Q: A loop lysine stands out in the binding site of this target, a HicB family antitoxin from Bacillota.

The target sequence is: MLISYPALFYYSPKEGGSYYIYFPDLKGSGTQGDSVEEAMFMAGDYLGIVASHMLETGQKLPHRRDINHLSLSEDFPFKDDEEFKDFYDLENSFVSMICVDIEKYFESQKLVKKTLTIPKWSNDLGNRLNLNFSKVLTEAIEKIALK

The starting minibinder is: SSRRLSREELEEIAETLEENIEFIEEAMAKGGISLRDYFIMLLQFQRMKNELGDSFPPRRELEIIDEMRAEGKDEAETLKALLEAMYEVVKALL

Computed backbone of the complex, before any changes:
Amino acid sequence: MLISYPALFYYSPKEGGSYYIYFPDLKGSGTQGDSVEEAMFMAGDYLGIVASHMLETGQKLPHRRDINHLSLSEDFPFKDDEEFKDFYDLENSFVSMICVDIEKYFESQKLVKKTLTIPKWSNDLGNRLNLNFSKVLTEAIEKIALK
Amino acid sequence: SSRRLSREELEEIAETLEENIEFIEEAMAKGGISLRDYFIMLLQFQRMKNELGDSFPPRRELEIIDEMRAEGKDEAETLKALLEAMYEVVKALL
Repeated sequence: MLISYPALFYYSPKEGGSYYIYFPDLKGSGTQGDSVEEAMFMAGDYLGIVASHMLETGQKLPHRRDINHLSLSEDFPFKDDEEFKDFYDLENSFVSMICVDIEKYFESQKLVKKTLTIPKWSNDLGNRLNLNFSKVLTEAIEKIALK
Repeated sequence: SSRRLSREELEEIAETLEENIEFIEEAMAKGGISLRDYFIMLLQFQRMKNELGDSFPPRRELEIIDEMRAEGKDEAETLKALLEAMYEVVKALL
């Protein structure tokens, strides 16, 4: 199951250079990386962990903002603080969509049995189509949770 | 990251955590923490979190945030709780 959210990548040349990674739609402190490649990798990993945690704790995933309406300067979390005006080099900062497969991030991969009753016509149709009922149910649950 | 930290690296992280915990306690007693100091400590927390990797996974942070929100705690109280939880992990590794 693939999900995506936009992230803001703020470059600071201080202390050898690094990216602060801010997800405007997600909770938590975000993450960091010491190169574009590491920052992109860390952003994907962070998104997967945050999203899986929210779903596993009964929380809904937040509304995703339109990346085309994000601005490094306007959406900077501390934009109104004069002390941080020059903290980041915005010319070397960027915005990117981050995509991740959320299924691998769920903590419990343990299978459980669930006894269900379905109409005979639905059971017979599923058998004729050679469906895996457990897989279909799991995918339907994921689809509902991500709406 | 799964890189093992040296004892010296863990001691440096522990010292930073102790200093930041003491600073935030003193600031809270004096009426609050400045936004600048809060953000600097947040960046240090993020860096130490990345260095600790699986020893302090991002899910541990999210659990603490959820608990603090349920208790009605503010950002300063939440940051202090995060630093204390990380300090206990680091002390256990030492």

How do they meet?

A: That lysine, target K27, faces the binder's third helix, as does a target helix bearing I49, H53 and E56. The binder's second helix covers target S29 to Q32 and an aromatic patch including Y20, F78 and F87. Every structure and binding effect here is computed, not measured.

Q: In the third helix, binder P58 rests on target I49, and binder E63 grazes target H53. What is your verdict on P58I+E63Q: a help, a hindrance or neither?

A: A predicted help, so this candidate becomes the running best. Isoleucine reaches target Y46 as well as I49, while glutamine still only brushes H53. Extra hydrophobic contact may outweigh the hydrogen bonds lost at target Q32, but neither edit can be credited alone.

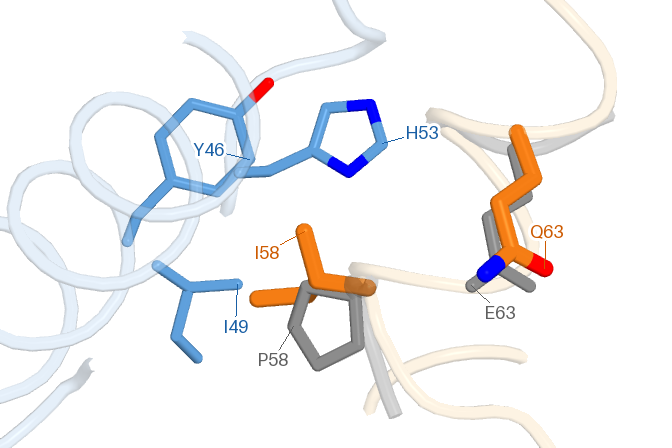
P58I+E63Q beside target Y46, I49 and H53, with old side chains gray, new ones orange and target residues blue. Here and below, any dashes link polar atoms that lie close in one sampled model; the description keeps to bonds found in a majority of the models.

Q: In the second helix, binder F39 nestles among target Y20, F76, F78 and F84, while binder N50 skims target T31, Q32 and M42. How does F39L+N50Q look?

A: Poor; predicted binding deteriorates. Leucine keeps only F76 and F78, and glutamine makes little contact. Leucine may fill the aromatic patch less well, though the two edits' effects can't be separated.

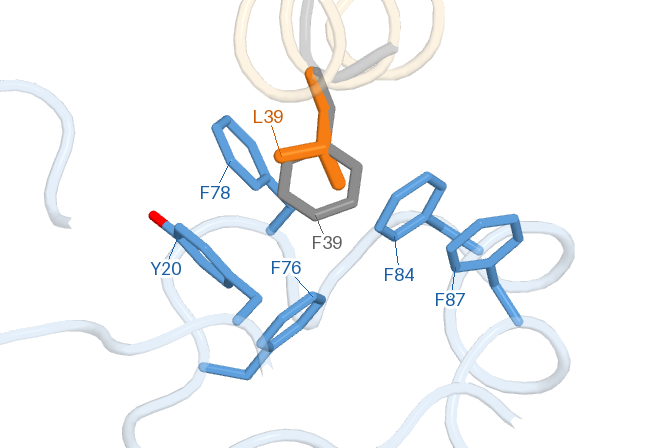
F39L among target Y20, F76, F78, F84 and F87.

Q: Binder L35, early in the second helix, lies against target F78. Does L35M+N50Q, again changing the lightly engaged N50, bring stronger binding?

A: No; modelled binding matches the running best, which stays. Methionine keeps F78, while glutamine contacts target M42 and hydrogen-bonds to the Q32 backbone. This hints that F39L is the previous candidate's problem.

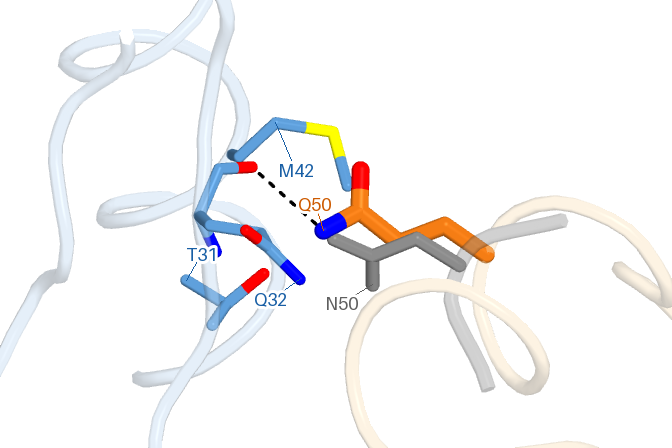
N50Q beside target T31, Q32 and M42.

Q: Does L35F, replacing that leucine on target F78 with a ring, give the target a stronger partner?

A: No, a weaker one is predicted. Phenylalanine still touches F78, so the contacts don't explain the drop.

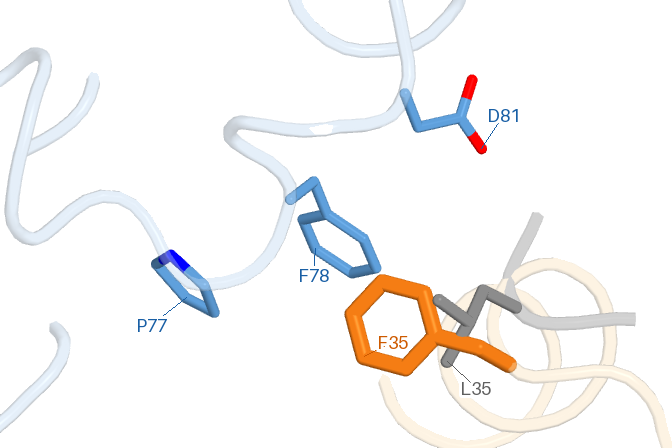
L35F near target P77, F78 and D81.

Q: Binder R59, in the third helix, forms salt bridges with target E56 and E107, touches H53, and hydrogen-bonds to S52 and the Y105 backbone. Is R59K a help, a hindrance or neither?

A: A hindrance, by prediction. Lysine keeps the salt bridges and adds contact with target I49, but loses the bonds to S52 and Y105, which may account for the decline.

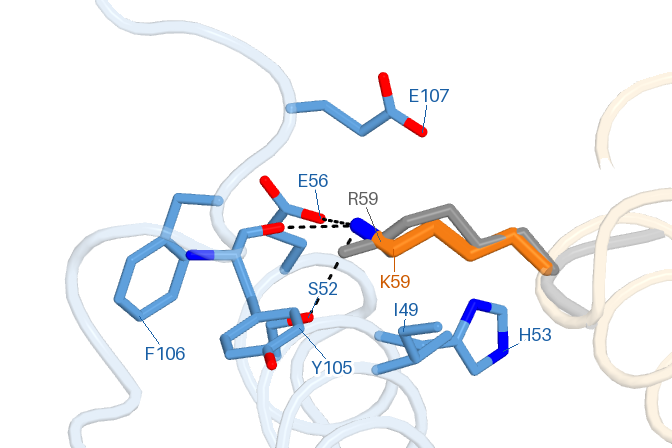
R59K with target S52, H53, E56, Y105 and E107.

Q: Binder Q46, in the second helix, lies over target Y20, G30 and T31, hydrogen-bonding to the backbone of S29 and T31. How does Q46Y look?

A: Very poor; computed binding falls sharply. Tyrosine contacts target Y20, S29 and G30 and bonds to the G30 backbone, while binder R59 and L62 lose contact with target H53 and K27, respectively. The ring is probably too bulky this close to the target's backbone.

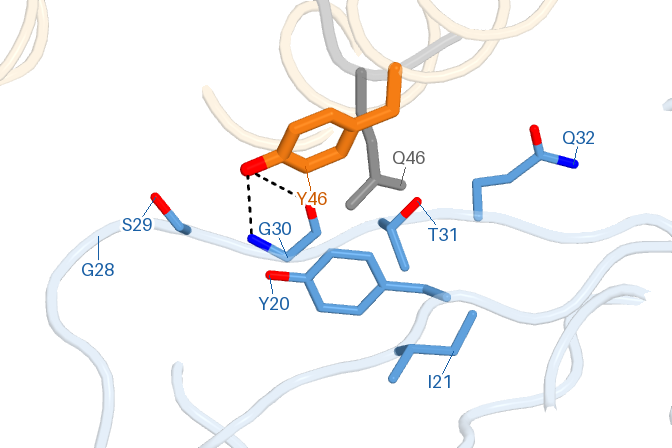
Q46Y against target Y20, S29, G30, T31 and Q32.

Q: One turn along, binder K49 hydrogen-bonds to target S29 and the G30 backbone. Does K49R bring stronger binding?

A: Yes, stronger binding is predicted, and K49R joins the running best. Arginine has the same partners, so the contacts offer no clear explanation. Its broader guanidinium group might reach them with better geometry.

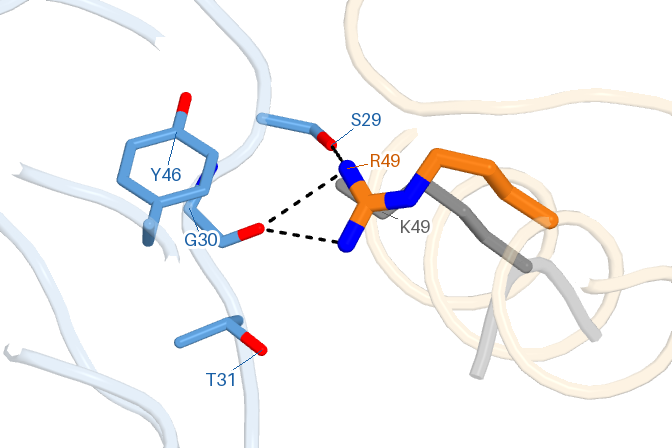
K49R beside target S29, G30, T31 and Y46.

Q: Binder L35 still sits on target F78. Does L35Y make a stronger partner?

A: No, an equivalent one in the predictions, so leucine stays. Tyrosine also rests on F78, and why it fares differently from phenylalanine is unclear.

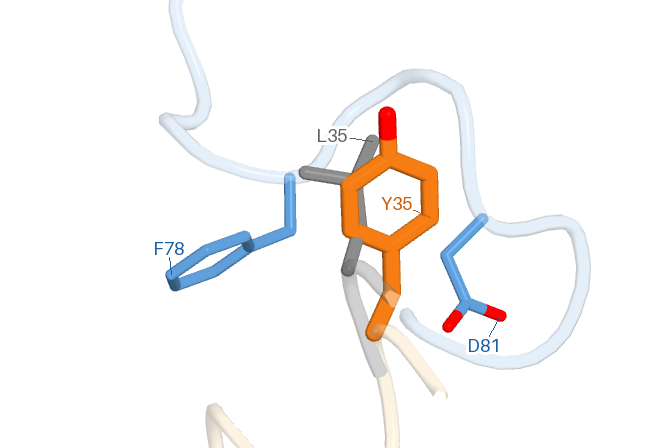
L35Y near target F78 and D81.

Q: Binder D66, in the third helix, forms a salt bridge with target K27 and hydrogen bonds with H53 and Q59. What is your verdict on D66L?

A: A severe predicted hindrance. The complex can't be modelled reliably, so there are no new contacts to describe. Leucine offers neither charge nor side-chain hydrogen bonds, which presumably leaves this polar cluster unsatisfied.

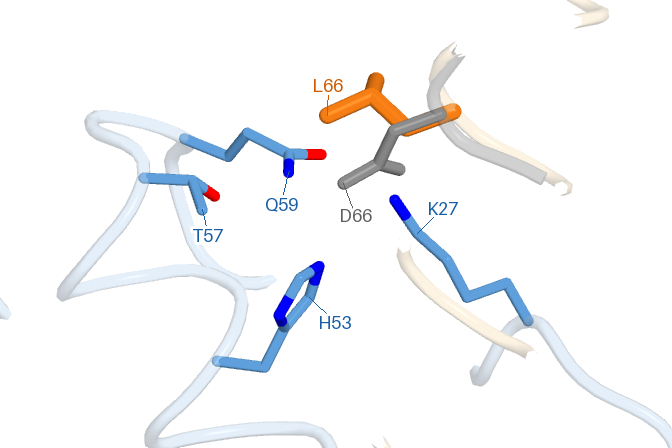
D66L laid onto the earlier design's pose, beside target K27, H53 and Q59.

Q: How does D66S look, keeping a polar group where aspartate meets target K27, H53 and Q59?

A: Very poor; expected binding deteriorates greatly. Serine holds no consistent contact with the target, and binder L62 loses touch with K27. Short and neutral, serine probably can't tie the cluster together.

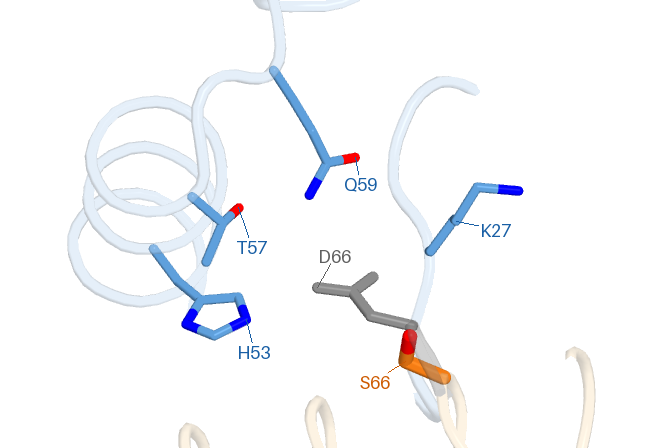
D66S facing target K27, H53, T57 and Q59.

Q: Does D66T, replacing the same bridging aspartate, strengthen binding?

A: No, predicted binding is far weaker, and the binder's placement is uncertain. All three replacements remove the carboxylate, suggesting that its charge and hydrogen bonding anchor this helix.

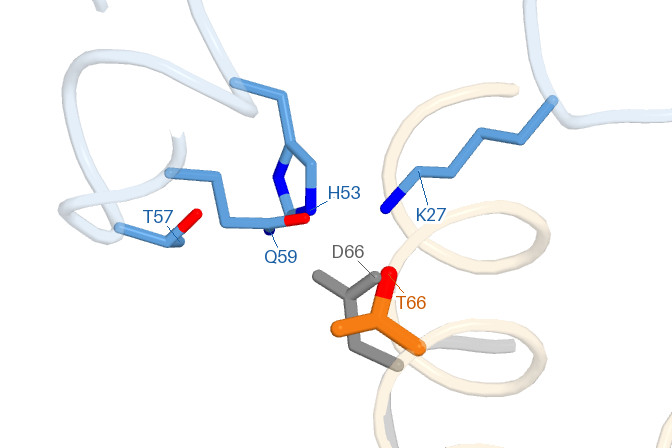
D66T laid onto the earlier design's pose, near target K27, H53 and Q59.

Q: With K49R in place, binder R59 still engages target S52, H53, E56, Y105 and E107. Does R59K give a stronger partner in this setting?

A: No, a computed equivalent, so arginine stays. Lysine loses S52 and H53, touches target I49, and keeps the salt bridges. This time it also keeps the Y105 backbone bond, which may be why it is tolerated.

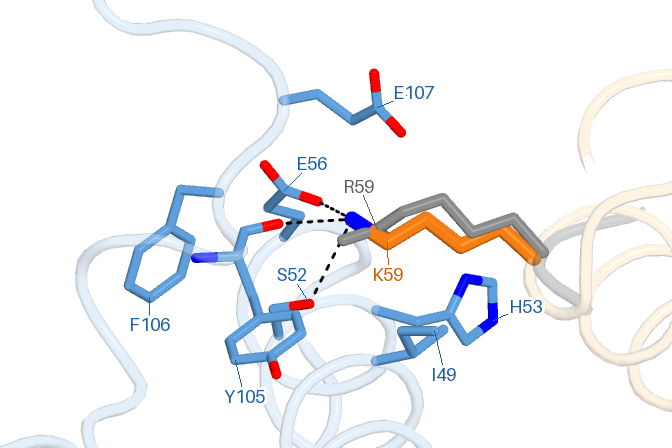
R59K among target I49, S52, E56, Y105 and E107.

Q: Binder L42, midway along the second helix, leans on target S29. Is L42D a help, a hindrance or neither?

A: A modelled hindrance. Aspartate hydrogen-bonds to S29, but binder R49 loses its own bond to that serine. The exchange probably fails to repay the cost of stripping water from a charged group.

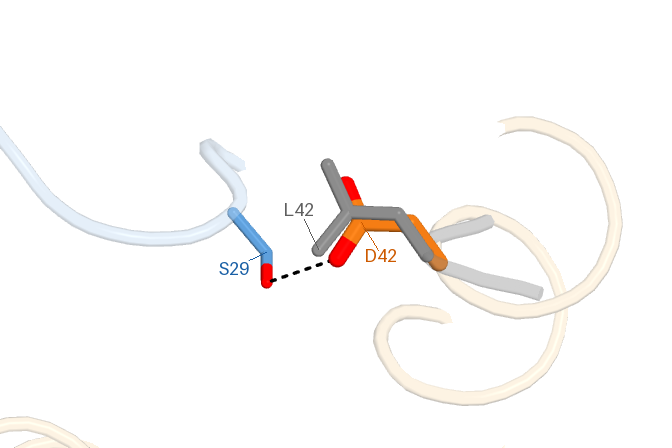
L42D next to target S29.

Q: Binder Q46 now covers target Y20, S29, G30 and T31, bonding to the backbone of S29 and G30. How does Q46V look?

A: Promising: predicted binding improves, and Q46V enters the running best. Valine lies along target S29 to Q32 without those bonds. Binder N50 gains a hydrogen bond to target T31, though binder R49 loses its bond to target S29. A compact side chain seems to fit this stretch better than glutamine or tyrosine.

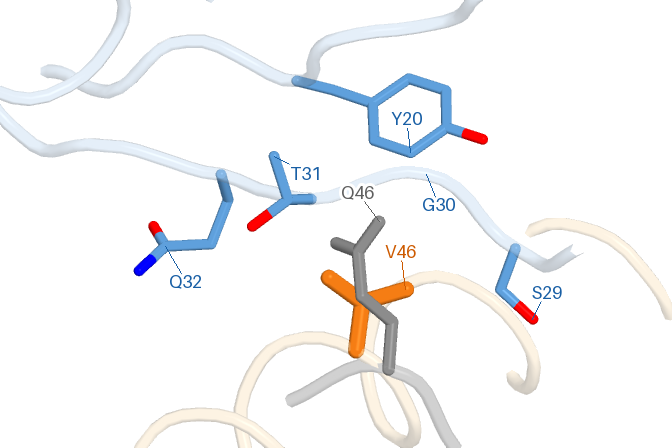
Q46V over target Y20, S29, G30, T31 and Q32.

Q: Binder Y38, in the second helix, touches target F78, and binder R59 holds target S52, E56, Y105 and E107. Does Y38F+R59K bring stronger binding?

A: No; computed binding is about level, and neither edit is kept. Phenylalanine retains F78, while lysine keeps arginine's partners and adds target I49 and H53. Both swaps appear to preserve the useful chemistry.

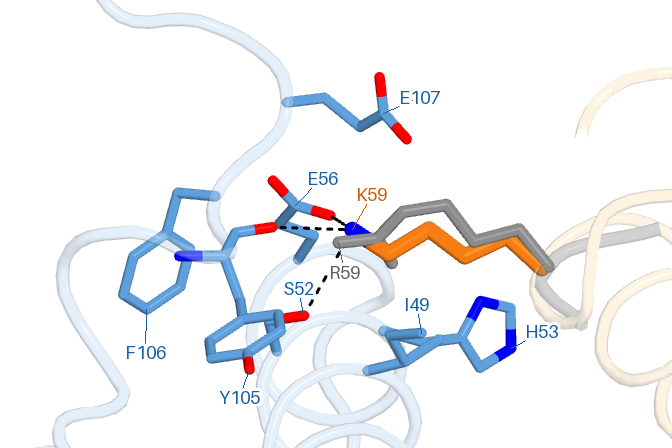
R59K beside target I49, S52, H53, E56, Y105 and E107.

Q: Does L35E, putting a charge where binder leucine meets target F78, make a stronger partner?

A: No, a comparable one is expected, so leucine remains. Glutamate scarcely reaches F78, suggesting that this position's contact contributes little.

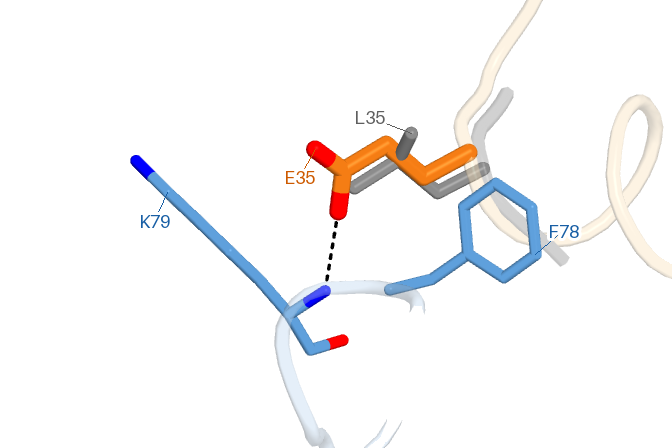
L35E near target F78 and K79.

Q: Binder F39 now sits among target Y20, F76, F78, F87 and Y88. Is F39M a help or a hindrance?

A: Neither, really, in the predictions, and phenylalanine stays. Methionine contacts target F76, F78 and F84. Its flexible chain may adapt to the patch better than branched leucine does.

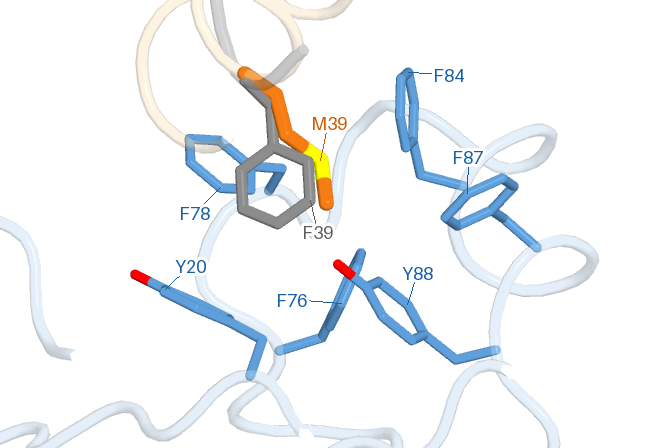
F39M among target Y20, F76, F78, F84, F87 and Y88.

Q: Which candidate is best overall?

A: The one carrying Q46V+K49R+P58I+E63Q. It is predicted to bind far better than the start, with a confidently modelled interface.

Its sequence is: SSRRLSREELEEIAETLEENIEFIEEAMAKGGISLRDYFIMLLQFVRMRNELGDSFPIRRELQIIDEMRAEGKDEAETLKALLEAMYEVVKALL

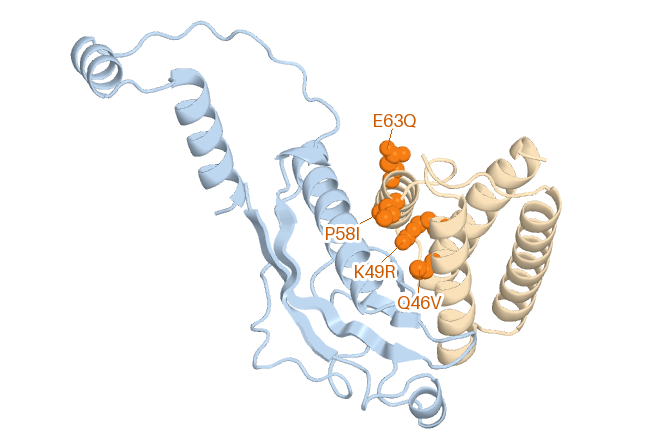
The whole final complex, with the target pale blue, the binder pale orange and side chains that differ from the start as orange spheres.

Q: What does this target want from a binder?

A: Most clearly, the predictions favor aspartate at binder position 66, facing target K27, H53 and Q59. At binder 59, a positive side chain pairs with target E56 and E107, and arginine does so with more consistent results than lysine. Isoleucine at binder 58, against target Y46 and I49, looks favorable, though it only appears together with E63Q.

On the binder's second helix, they favor compact valine at 46, arginine at 49 and leucine over aspartate at 42, all along target S29 to Q32. Phenylalanine or methionine at binder 39 suits the aromatic patch, while binder 35 tolerates varied side chains without gain.

The changes to avoid in the binder, by these predictions, are above all removing the carboxylate at 66 and placing a bulky ring at 46, followed by aspartate at 42, phenylalanine at 35 and possibly leucine at 39.